# Designing a minibinder against a universal stress protein

The surface to be covered combines strand edges, helix faces and loops. Nonpolar patches on the target include Leu23, Ala26 and Phe27 on a helix, Phe116 and Leu124 to Leu125 further along, and Tyr100, Pro130 and Val132. Charge sits among them: Arg15, Glu19 and Glu22 on one side, Lys107 and Lys113 on another. The target is a universal stress protein from Halalkalicoccus sp. NIPERK01, and the binder is an 89-residue minibinder.

Every structure and every outcome here is computed by a predictive model; nothing has been measured at the bench.

Target sequence: MTIVAAIDIDDNAERIVSEAAELATAFDEDLHVVHVRELSELKQGPEGDAAVDRRSVQQQVRDEAARVASAITDDFTPIGLIGKPASEVVSYAASQDATYLVIGGTKQSPVGKAVFGNTTQQILLNAPCPVVTTPIAK

Starting design: SEPSVVIAMRGRARPADARRLARELAREAREILDEEGVRLPGDVEVQVVGPFPPDPDEPNEYLFLVVFPGARHLPVAVTVRVLEMLRAA

A model of the two together, with the target as the first chain:
């Protein structure tokens, strides 16, 4: 039984991991910490090198997730994925038969429209299990 | 604006049933808060809202959001019970 936490590498990541770790302990379930990087975020130099190094990039993404999560808990599985964040998170949660998914919330936009960001909204609409959103800290 | 914890689940319901289901889930969530001794900032009630956003390709599919206005954190016992409520529904 698996609880999935989906993080970005930002100021909110530790809060997401902390909430998910509490839930994993409470439910006596495994914790997987997932970080997704878009291909568009990768350097666009000679493309052959980027394409050949997909496994290396995925390991770097995994290591980023591990670095953040290890500050919070000793008991987790780091996962690095490459692709569209909402799609990869939903697909990963489904592949693990995740019991619950923990993600970040959204920020108030500069124009005052309080909505979930596009990625969060897509996860909420498509998730295969209940989702807990952690408020974004300022 | 104050950030809020939101716990969400997709469900299938006829449109006529969706508001009734939301009210029932809100009632259960309020009971959980009362039993755990938790009051939200400003003594505001927990809310359950219907689809967010509408899905024109799936008219009977709804996203139910359990919103805890102003709460930056919930005791884990509350979160656990709300999640269990959603799974049972």
């Amino acid at each position: 039984m698996t609880i999935v936490a989906a993080i970005d590498i930002d100021d909110n990541a530790e809060r997401i991991v902390s909430e998910a770790a509490e839930l994993a302990t409470a439910f006596d379930e495994d914790l997987h910490v997932v970080h997704v990087r878009e291909l568009s975020e990768l350097k666009q130099g000679p493309e052959g090198d980027a394409a050949v190094d997909r496994r290396s990039v995925q390991q770097q993404v995994r290591d980023e997730a591990a670095r953040v999560a290890s500050a919070i808990t000793d008991d987790f599985t780091p996962i690095g994925l490459i692709g569209k964040p909402a799609s990869e998170v939903v697909s990963y949660a489904a592949s693990q038969d995740a019991t619950y998914l923990v993600i970040g919330g959204t920020k108030q936009s500069p124009v005052g429209k309080a909505v979930f960001g596009n990625t969060t909204q897509q996860i909420l609409l498509n998730a295969p299990c209940p989702v807990v959103t952690t408020p974004i800290a300022k | 604006s104050e950030p809020s914890v939101v716990i969400a689940m997709r469900g299938r319901a006829r449109p006529a049933d969706a508001r009734r289901l939301a009210r029932e889930l809100a009632r259960e969530a309020r009971e959980i808060l009362d039993e755990e001794g938790v009051r939200l900032p400003g003594d505001v009630e927990v809310q359950v809202v219907g689809p967010f956003p509408p899905d024109p390709d799936e008219p009977n599919e709804y996203l139910f959001l359990v919103v805890f206005p102003g709460a930056r954190h919930l005791p884990v016992a509350v979160t656990v019970r709300v999640l269990e409520m959603l799974r049972a529904a």

The starting design is the first parent. Each trial is compared with the current parent, which changes only when a trial is predicted to bind more tightly.

## Trial 1: R10K and R72A

Problem: Position 10 lies on the binder's first strand and position 72 in a loop. What happens when one arginine becomes lysine and the other alanine?

Solution: The pair is predicted to bind about as tightly as the parent, which stays. Lys10 keeps the side-chain hydrogen bond that Arg10 makes to the backbone of target Leu125. Arg72 sits near target Arg15, a like charge; Ala72 removes it and only grazes Pro135. Lysine probably serves at position 10 because it too is positive and can hydrogen-bond.

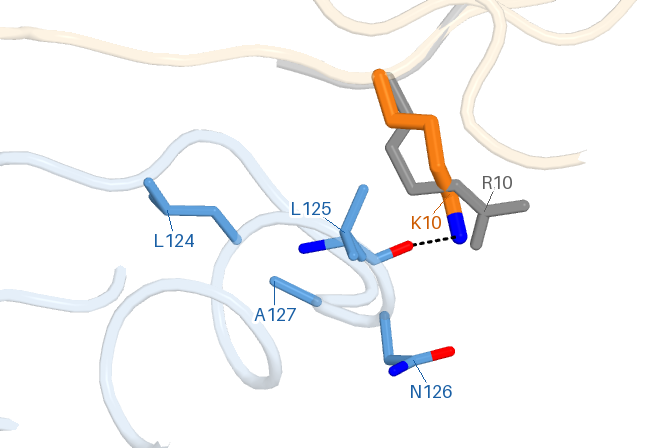
R10K, with the old side chain in gray, the new one in orange and target residues Leu124, Leu125, Asn126 and Ala127 in blue. Here and below, any dashes link polar atoms that lie close in one sampled model; the text goes by what most predictions agree on, which may be fewer bonds.

## Trial 2: S1D, V5A, L63S and V80Q

Problem: Can the binder take a charge at its first residue, a smaller side chain at 5, and polar ones at 63 on the third strand and 80 on the second helix?

Solution: This trial is predicted to bind more weakly, so the parent stays. The old contacts survive in name: Ala5 touches target Pro135, Gln80 touches Phe27, and position 63 still grazes Leu124 and Leu125. New contacts from Val49 to Leu125 and Thr79 to Val132 don't compensate. The likely cost is lost nonpolar surface, though four replacements share the result.

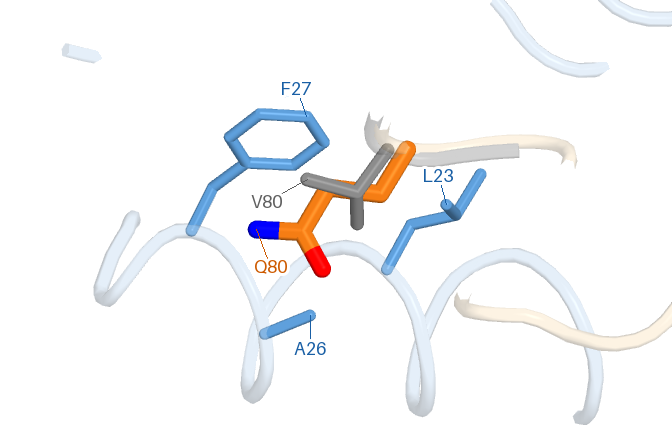
V80Q beside target residues Leu23, Ala26 and Phe27.

## Trial 3: I7L, L63D, L65T and R87K

Problem: These replacements touch the first strand, the third strand and the second helix. How much change does the interface absorb?

Solution: The combination is predicted to bind far more weakly, and the parent stays. The model no longer places the binder reliably, so there are no new contacts to interpret. In the parent, Ile7 meets target Val132, Arg87 meets Tyr100 and Pro130, and Leu63 and Leu65 lie at the fringe of Leu124, Leu125 and Phe116. A charged Asp63 near those leucines is a plausible problem, but no replacement is isolated.

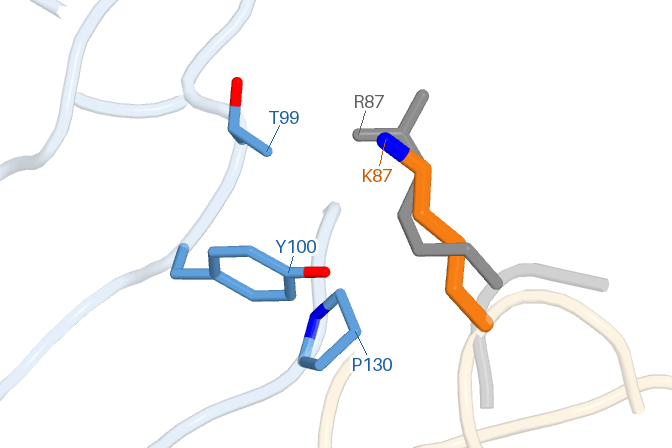
R87K beside target residues Thr99, Tyr100 and Pro130.

## Trial 4: R10H, R72K, V80L and L83A

Problem: On the second helix, position 80 grows while position 83 shrinks; histidine and lysine replace the arginines at 10 and 72. Where does the balance fall?

Solution: It falls short: the trial is predicted to bind more weakly, and the parent stays. Leu80 adds target Leu23 and Tyr100 to its contact with Phe27. Ala83, however, gives up Leu23, Phe27 and Val132, keeping Tyr100 and gaining Pro130. His10 touches Leu125 but loses the hydrogen bond to its backbone, and Lys72 only grazes Pro135. Alanine's small size probably leaves nonpolar surface uncovered, although the replacements cannot be separated.

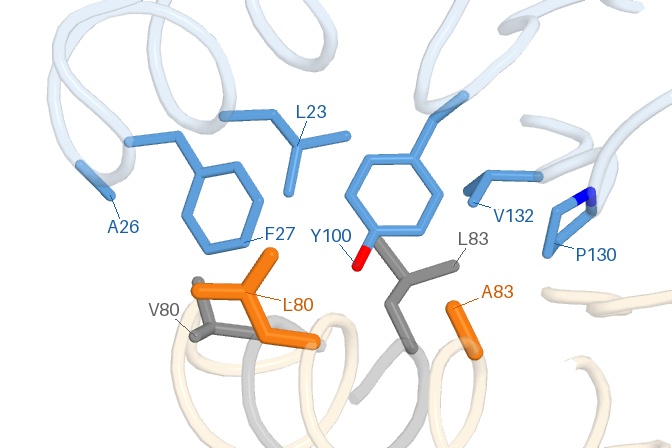
L83A and V80L beside target residues Leu23, Ala26, Phe27, Tyr100, Pro130 and Val132.

## Trial 5: M9W and V76W

Problem: Does a large aromatic side chain help at position 9 on the first strand and position 76 on the second helix?

Solution: Predicted binding is essentially unchanged, so the parent stays. Trp9 holds the old contact with target Pro130, while position 76 shifts from Glu22 to Ala26. Elsewhere, Ala8 gains Leu124, but Glu84 loses Phe27 and Arg87 loses Pro130. The added bulk seems to be offset by these losses.

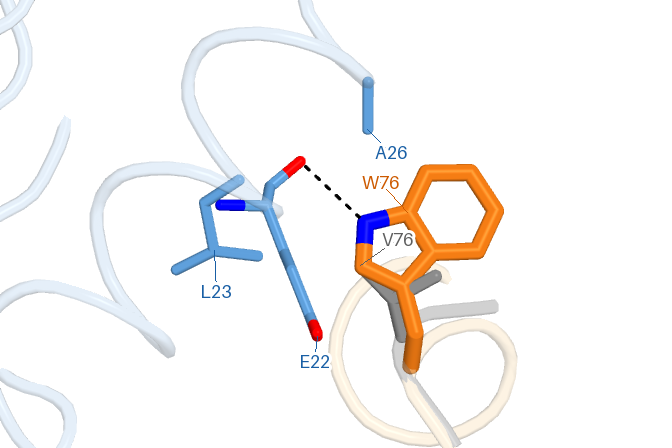
V76W beside target residues Glu22, Leu23 and Ala26.

## Trial 6: A8Y and V76F

Problem: What if the aromatic side chains go to position 8, on the first strand, and position 76?

Solution: This pair is predicted to bind far more weakly, and the parent stays. The binder has no dependable placement. In the parent, Ala8 pairs backbone to backbone with target Val131, and Val76 touches Glu22. Since tryptophan at 76 is tolerated in trial 5, the bulk of Tyr8 is the likelier culprit, but this trial doesn't isolate it.

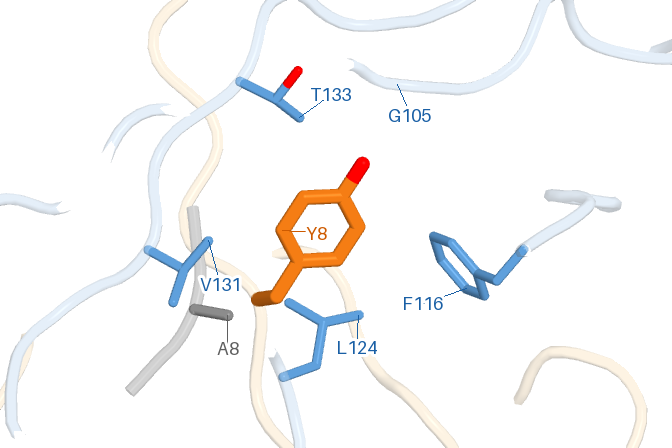
A8Y beside target residues Gly105, Phe116, Leu124, Val131 and Thr133.

## Trial 7: A8S and R72E

Problem: Position 8 now receives a small polar side chain, and position 72 switches from positive to negative. Does either suit its surroundings?

Solution: Together they are predicted to bind more tightly, and both carry forward into a new parent. Ser8 keeps the backbone pairing with target Val131 and adds a side-chain hydrogen bond to that residue's backbone. Glu72 makes a backbone hydrogen bond to Arg15, and its negative charge plausibly suits that residue better than arginine's did. Some contacts disappear, including Met9 with Pro130 and Leu83 with Leu23. The two replacements share the credit.

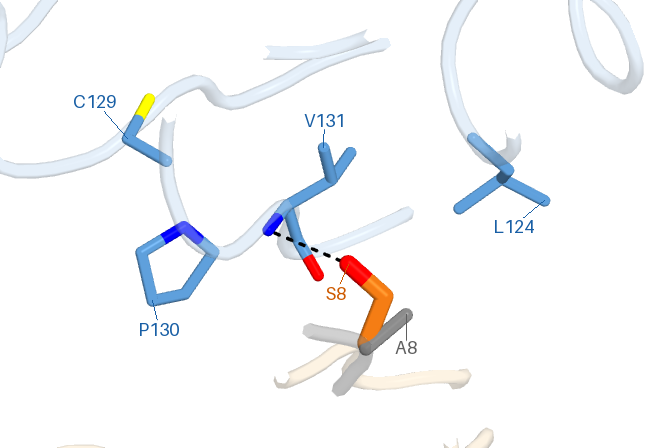
A8S beside target residues Leu124, Cys129, Pro130 and Val131.

## Trial 8: R10W

Problem: Can a broad aromatic side chain stand in for Arg10?

Solution: Tested alone, it is predicted to bind about as tightly as the parent, which stays. Trp10 trades the hydrogen bond to the backbone of target Leu125 for contact with Leu125 itself. Met9 regains Pro130, but Ser8 loses its side-chain hydrogen bond to Val131. Nonpolar contact probably makes up for the lost polar one.

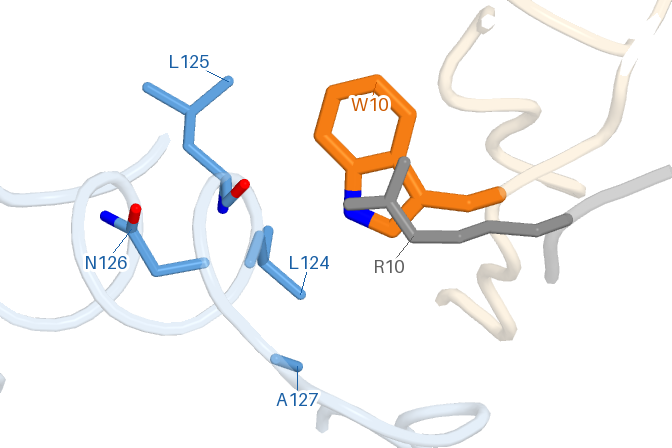
R10W beside target residues Leu124, Leu125, Asn126 and Ala127.

## Trial 9: P3T and E84F

Problem: Position 3 is in the loop before the first strand, and 84 is on the second helix. Can they accept threonine and phenylalanine?

Solution: The pair is predicted to bind far more weakly, leaving the parent in place. Thr3 still touches target Pro135. Glu84 only grazes Phe27 in the parent, and Phe84 finds no lasting partner. These small changes do not explain so large a drop.

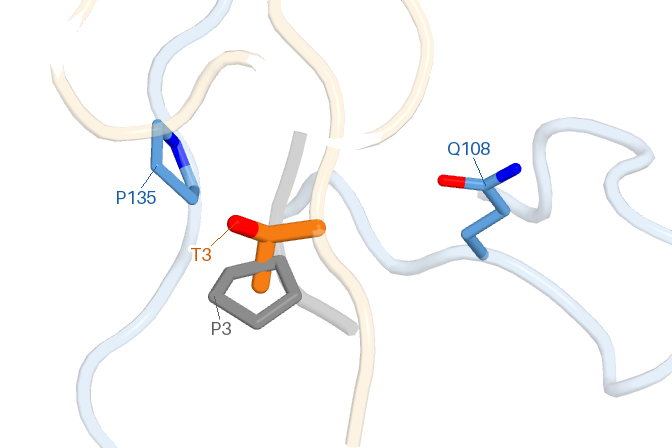
P3T beside target residues Gln108 and Pro135.

## Trial 10: S1R and L83M

Problem: What follows from a long positive side chain at the first residue and methionine for leucine at 83?

Solution: A far weaker interaction is predicted, and the parent stays. Arg1 merely grazes target Gln108 and the residues from Pro110 to Gly112, where Ser1 has a firmer contact with Gln108. Met83 loses Phe27, keeps Tyr100 and Val132, and gains Pro130. Again, the contacts don't account for the size of the loss, and neither replacement can be singled out.

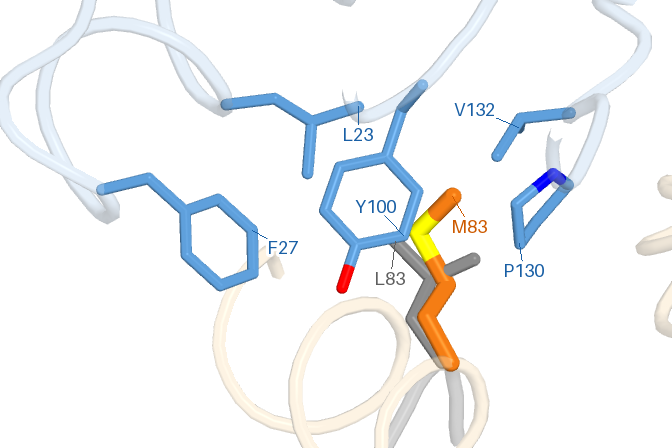
L83M beside target residues Leu23, Phe27, Tyr100, Pro130 and Val132.

## Trial 11: S4A

Problem: Position 4 begins the first strand. Does its serine hydroxyl matter?

Solution: Without it, the design is predicted to bind more tightly, and S4A carries forward into a new parent. Ser4 touches target Gln108; Ala4 touches Lys107 instead and makes a backbone hydrogen bond to Thr106. Glu2 also gains backbone pairing with Gln108. As the only replacement, S4A earns the credit, and a small nonpolar residue appears to suit this spot.

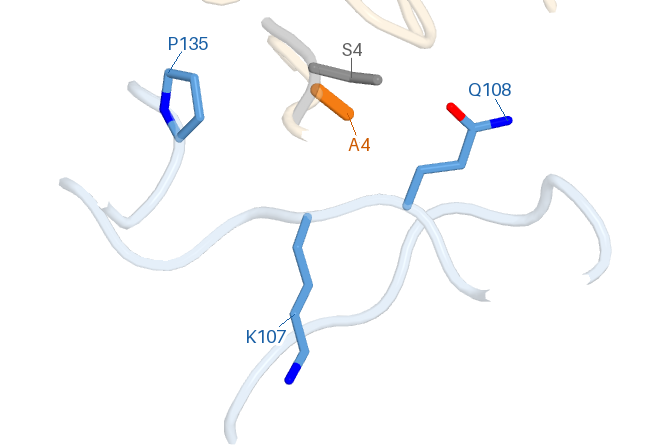
S4A beside target residues Lys107, Gln108 and Pro135.

## Trial 12: V6A, G70N, E72M and V80I

Problem: Here position 6 on the first strand shrinks, two loop residues change character, and position 80 grows slightly. Is that a good exchange?

Solution: It is predicted to bind more weakly, so the parent stays. Ala6 keeps target Phe116 and its backbone bonds to Thr133, but loses side-chain contact with Thr106 and Thr133. Asn70 still hydrogen-bonds Gln108, Met72 leaves Arg15 for Pro135, and Ile80 adds Ala26 to Phe27. Alanine's smaller size at 6 may cost coverage, but the four changes are inseparable.

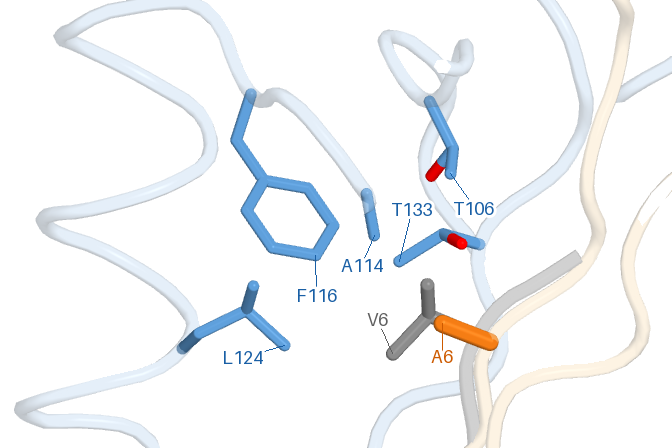
V6A beside target residues Thr106, Ala114, Phe116, Leu124 and Thr133.

## Trial 13: E2P, V49E, P54T and H73R

Problem: Three of these positions are in loops, and 49 is on the second strand. Can they do more for the interface?

Solution: The set is predicted to bind more tightly, and all four replacements enter a new parent. Arg73, where histidine had no steady contact, forms salt bridges with target Glu19 and Glu22 and hydrogen bonds to Ser18. Glu49 touches Lys113 and hydrogen-bonds to the backbone of Ala114, Thr54 touches Leu125, and Pro2 keeps the pairing with Gln108. Opposite charges offer a likely reason, though the credit belongs to the group.

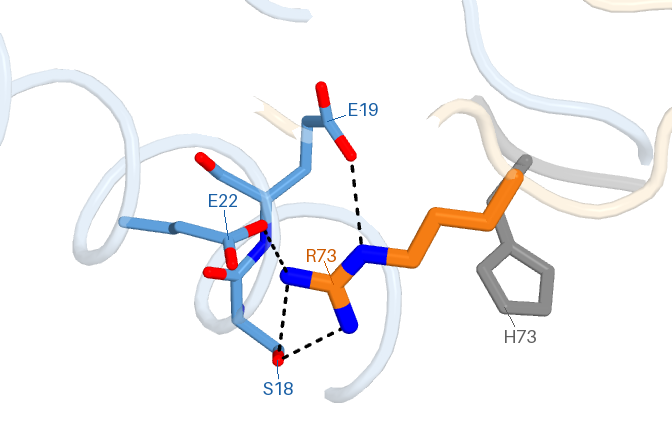
H73R beside target residues Ser18, Glu19 and Glu22.

## Trial 14: L63P

Problem: Does the third strand accept proline at position 63?

Solution: This single replacement is predicted to bind more weakly, and the parent stays. Contact moves from target Leu124 to Leu125. Ala4 regains its backbone bond to Thr106, while Pro3 loses its own to Gln108 and Arg10 loses one to the backbone of Asn126. With gains and losses so mixed, the contacts give no clear reason.

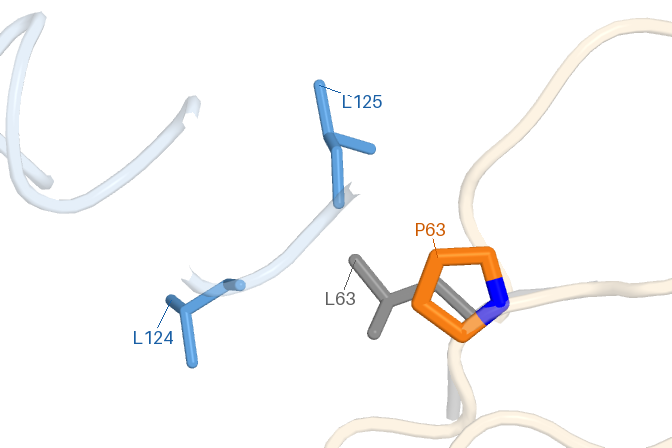
L63P beside target residues Leu124 and Leu125.

## Trial 15: R10M and V67K

Problem: Position 10 loses its charge, while position 67 on the third strand gains one. Is the swap worthwhile?

Solution: The trial is predicted to bind more weakly; the parent stays. Arg10 now hydrogen-bonds to the backbone of target Leu125, Asn126 and Ala127, and Met10 keeps only contact with Leu125. Lys67 loses Val67's contact with Ala114, and Pro2 loses Gln108. Methionine's nonpolar side chain cannot replace those hydrogen bonds, a probable part of the cost.

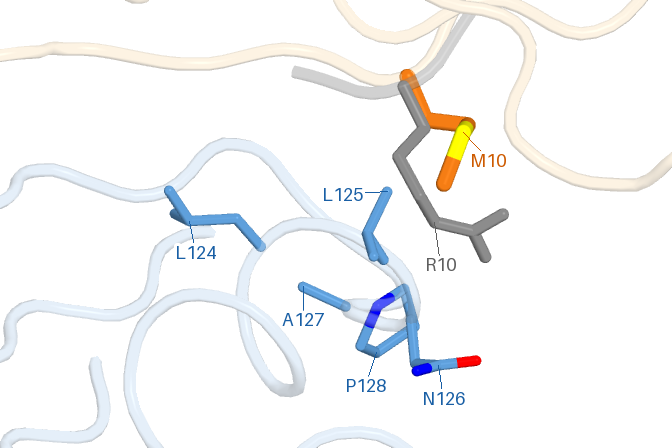
R10M beside target residues Leu124, Leu125, Asn126, Ala127 and Pro128.

## Trial 16: P2L and S8F

Problem: Can larger nonpolar side chains at positions 2 and 8 cover more of the target?

Solution: The pair is predicted to bind far more weakly, so the parent stays. Phe8 keeps its backbone pairing with target Val131 and adds contact with Leu124. Leu2 still touches Gln108 but loses the backbone pairing there, as Ser1 and Pro3 lose their hydrogen bonds to the same residue. Phenylalanine's size may disturb the fit, but the trial cannot separate the two effects.

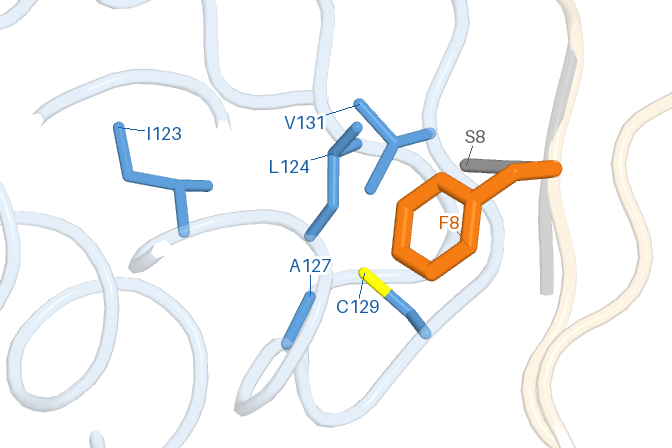
S8F beside target residues Ile123, Leu124, Ala127, Cys129 and Val131.

## The best design

The parent from trial 13 remains the best. It carries E2P, S4A, A8S, V49E, P54T, R72E and H73R, and is predicted to bind far more tightly than the starting design.

Final design: SPPAVVISMRGRARPADARRLARELAREAREILDEEGVRLPGDVEVQVEGPFPTDPDEPNEYLFLVVFPGAERLPVAVTVRVLEMLRAA

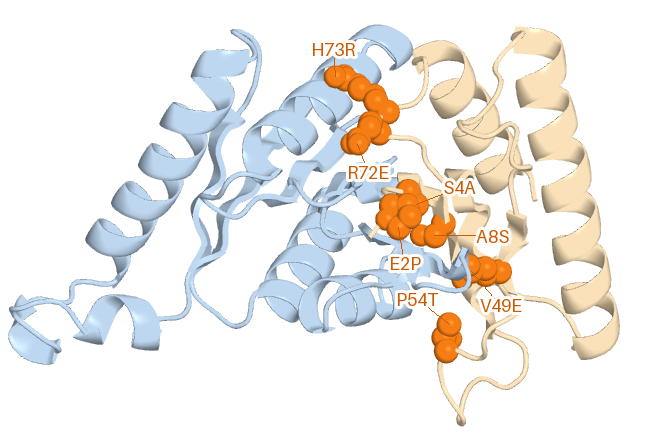
The whole final complex, with the target in pale blue, the binder in pale orange and the side chains that differ from the start as orange spheres.

## What this target wants from a binder

The predictions favor a first strand that pairs closely with the target around Val131 and Thr133. Position 8 there should stay small: serine is in a successful pair, while both trials with a large aromatic fare far worse, each alongside another change. Alanine suits position 4, the clearest single gain. At position 10, lysine and tryptophan are tolerated, but arginine reaches the most backbone in the final design.

On the second helix, nonpolar side chains at 80 and 83 cover target Leu23, Phe27, Tyr100 and Val132. Keeping leucine at 83 looks prudent, since alanine and methionine appear only in weaker designs, always with other replacements. Leucine at 63 is better supported, because proline alone weakens predicted binding.

Around the rim, charge should oppose charge: negative at 72 near target Arg15 and at 49 near Lys113, positive at 73 near Glu19 and Glu22. These replacements succeed in groups, so their separate worth remains open. The predictions advise against bulk at position 8 and against trading away nonpolar cover on the helix, while some large losses remain unexplained by contacts alone.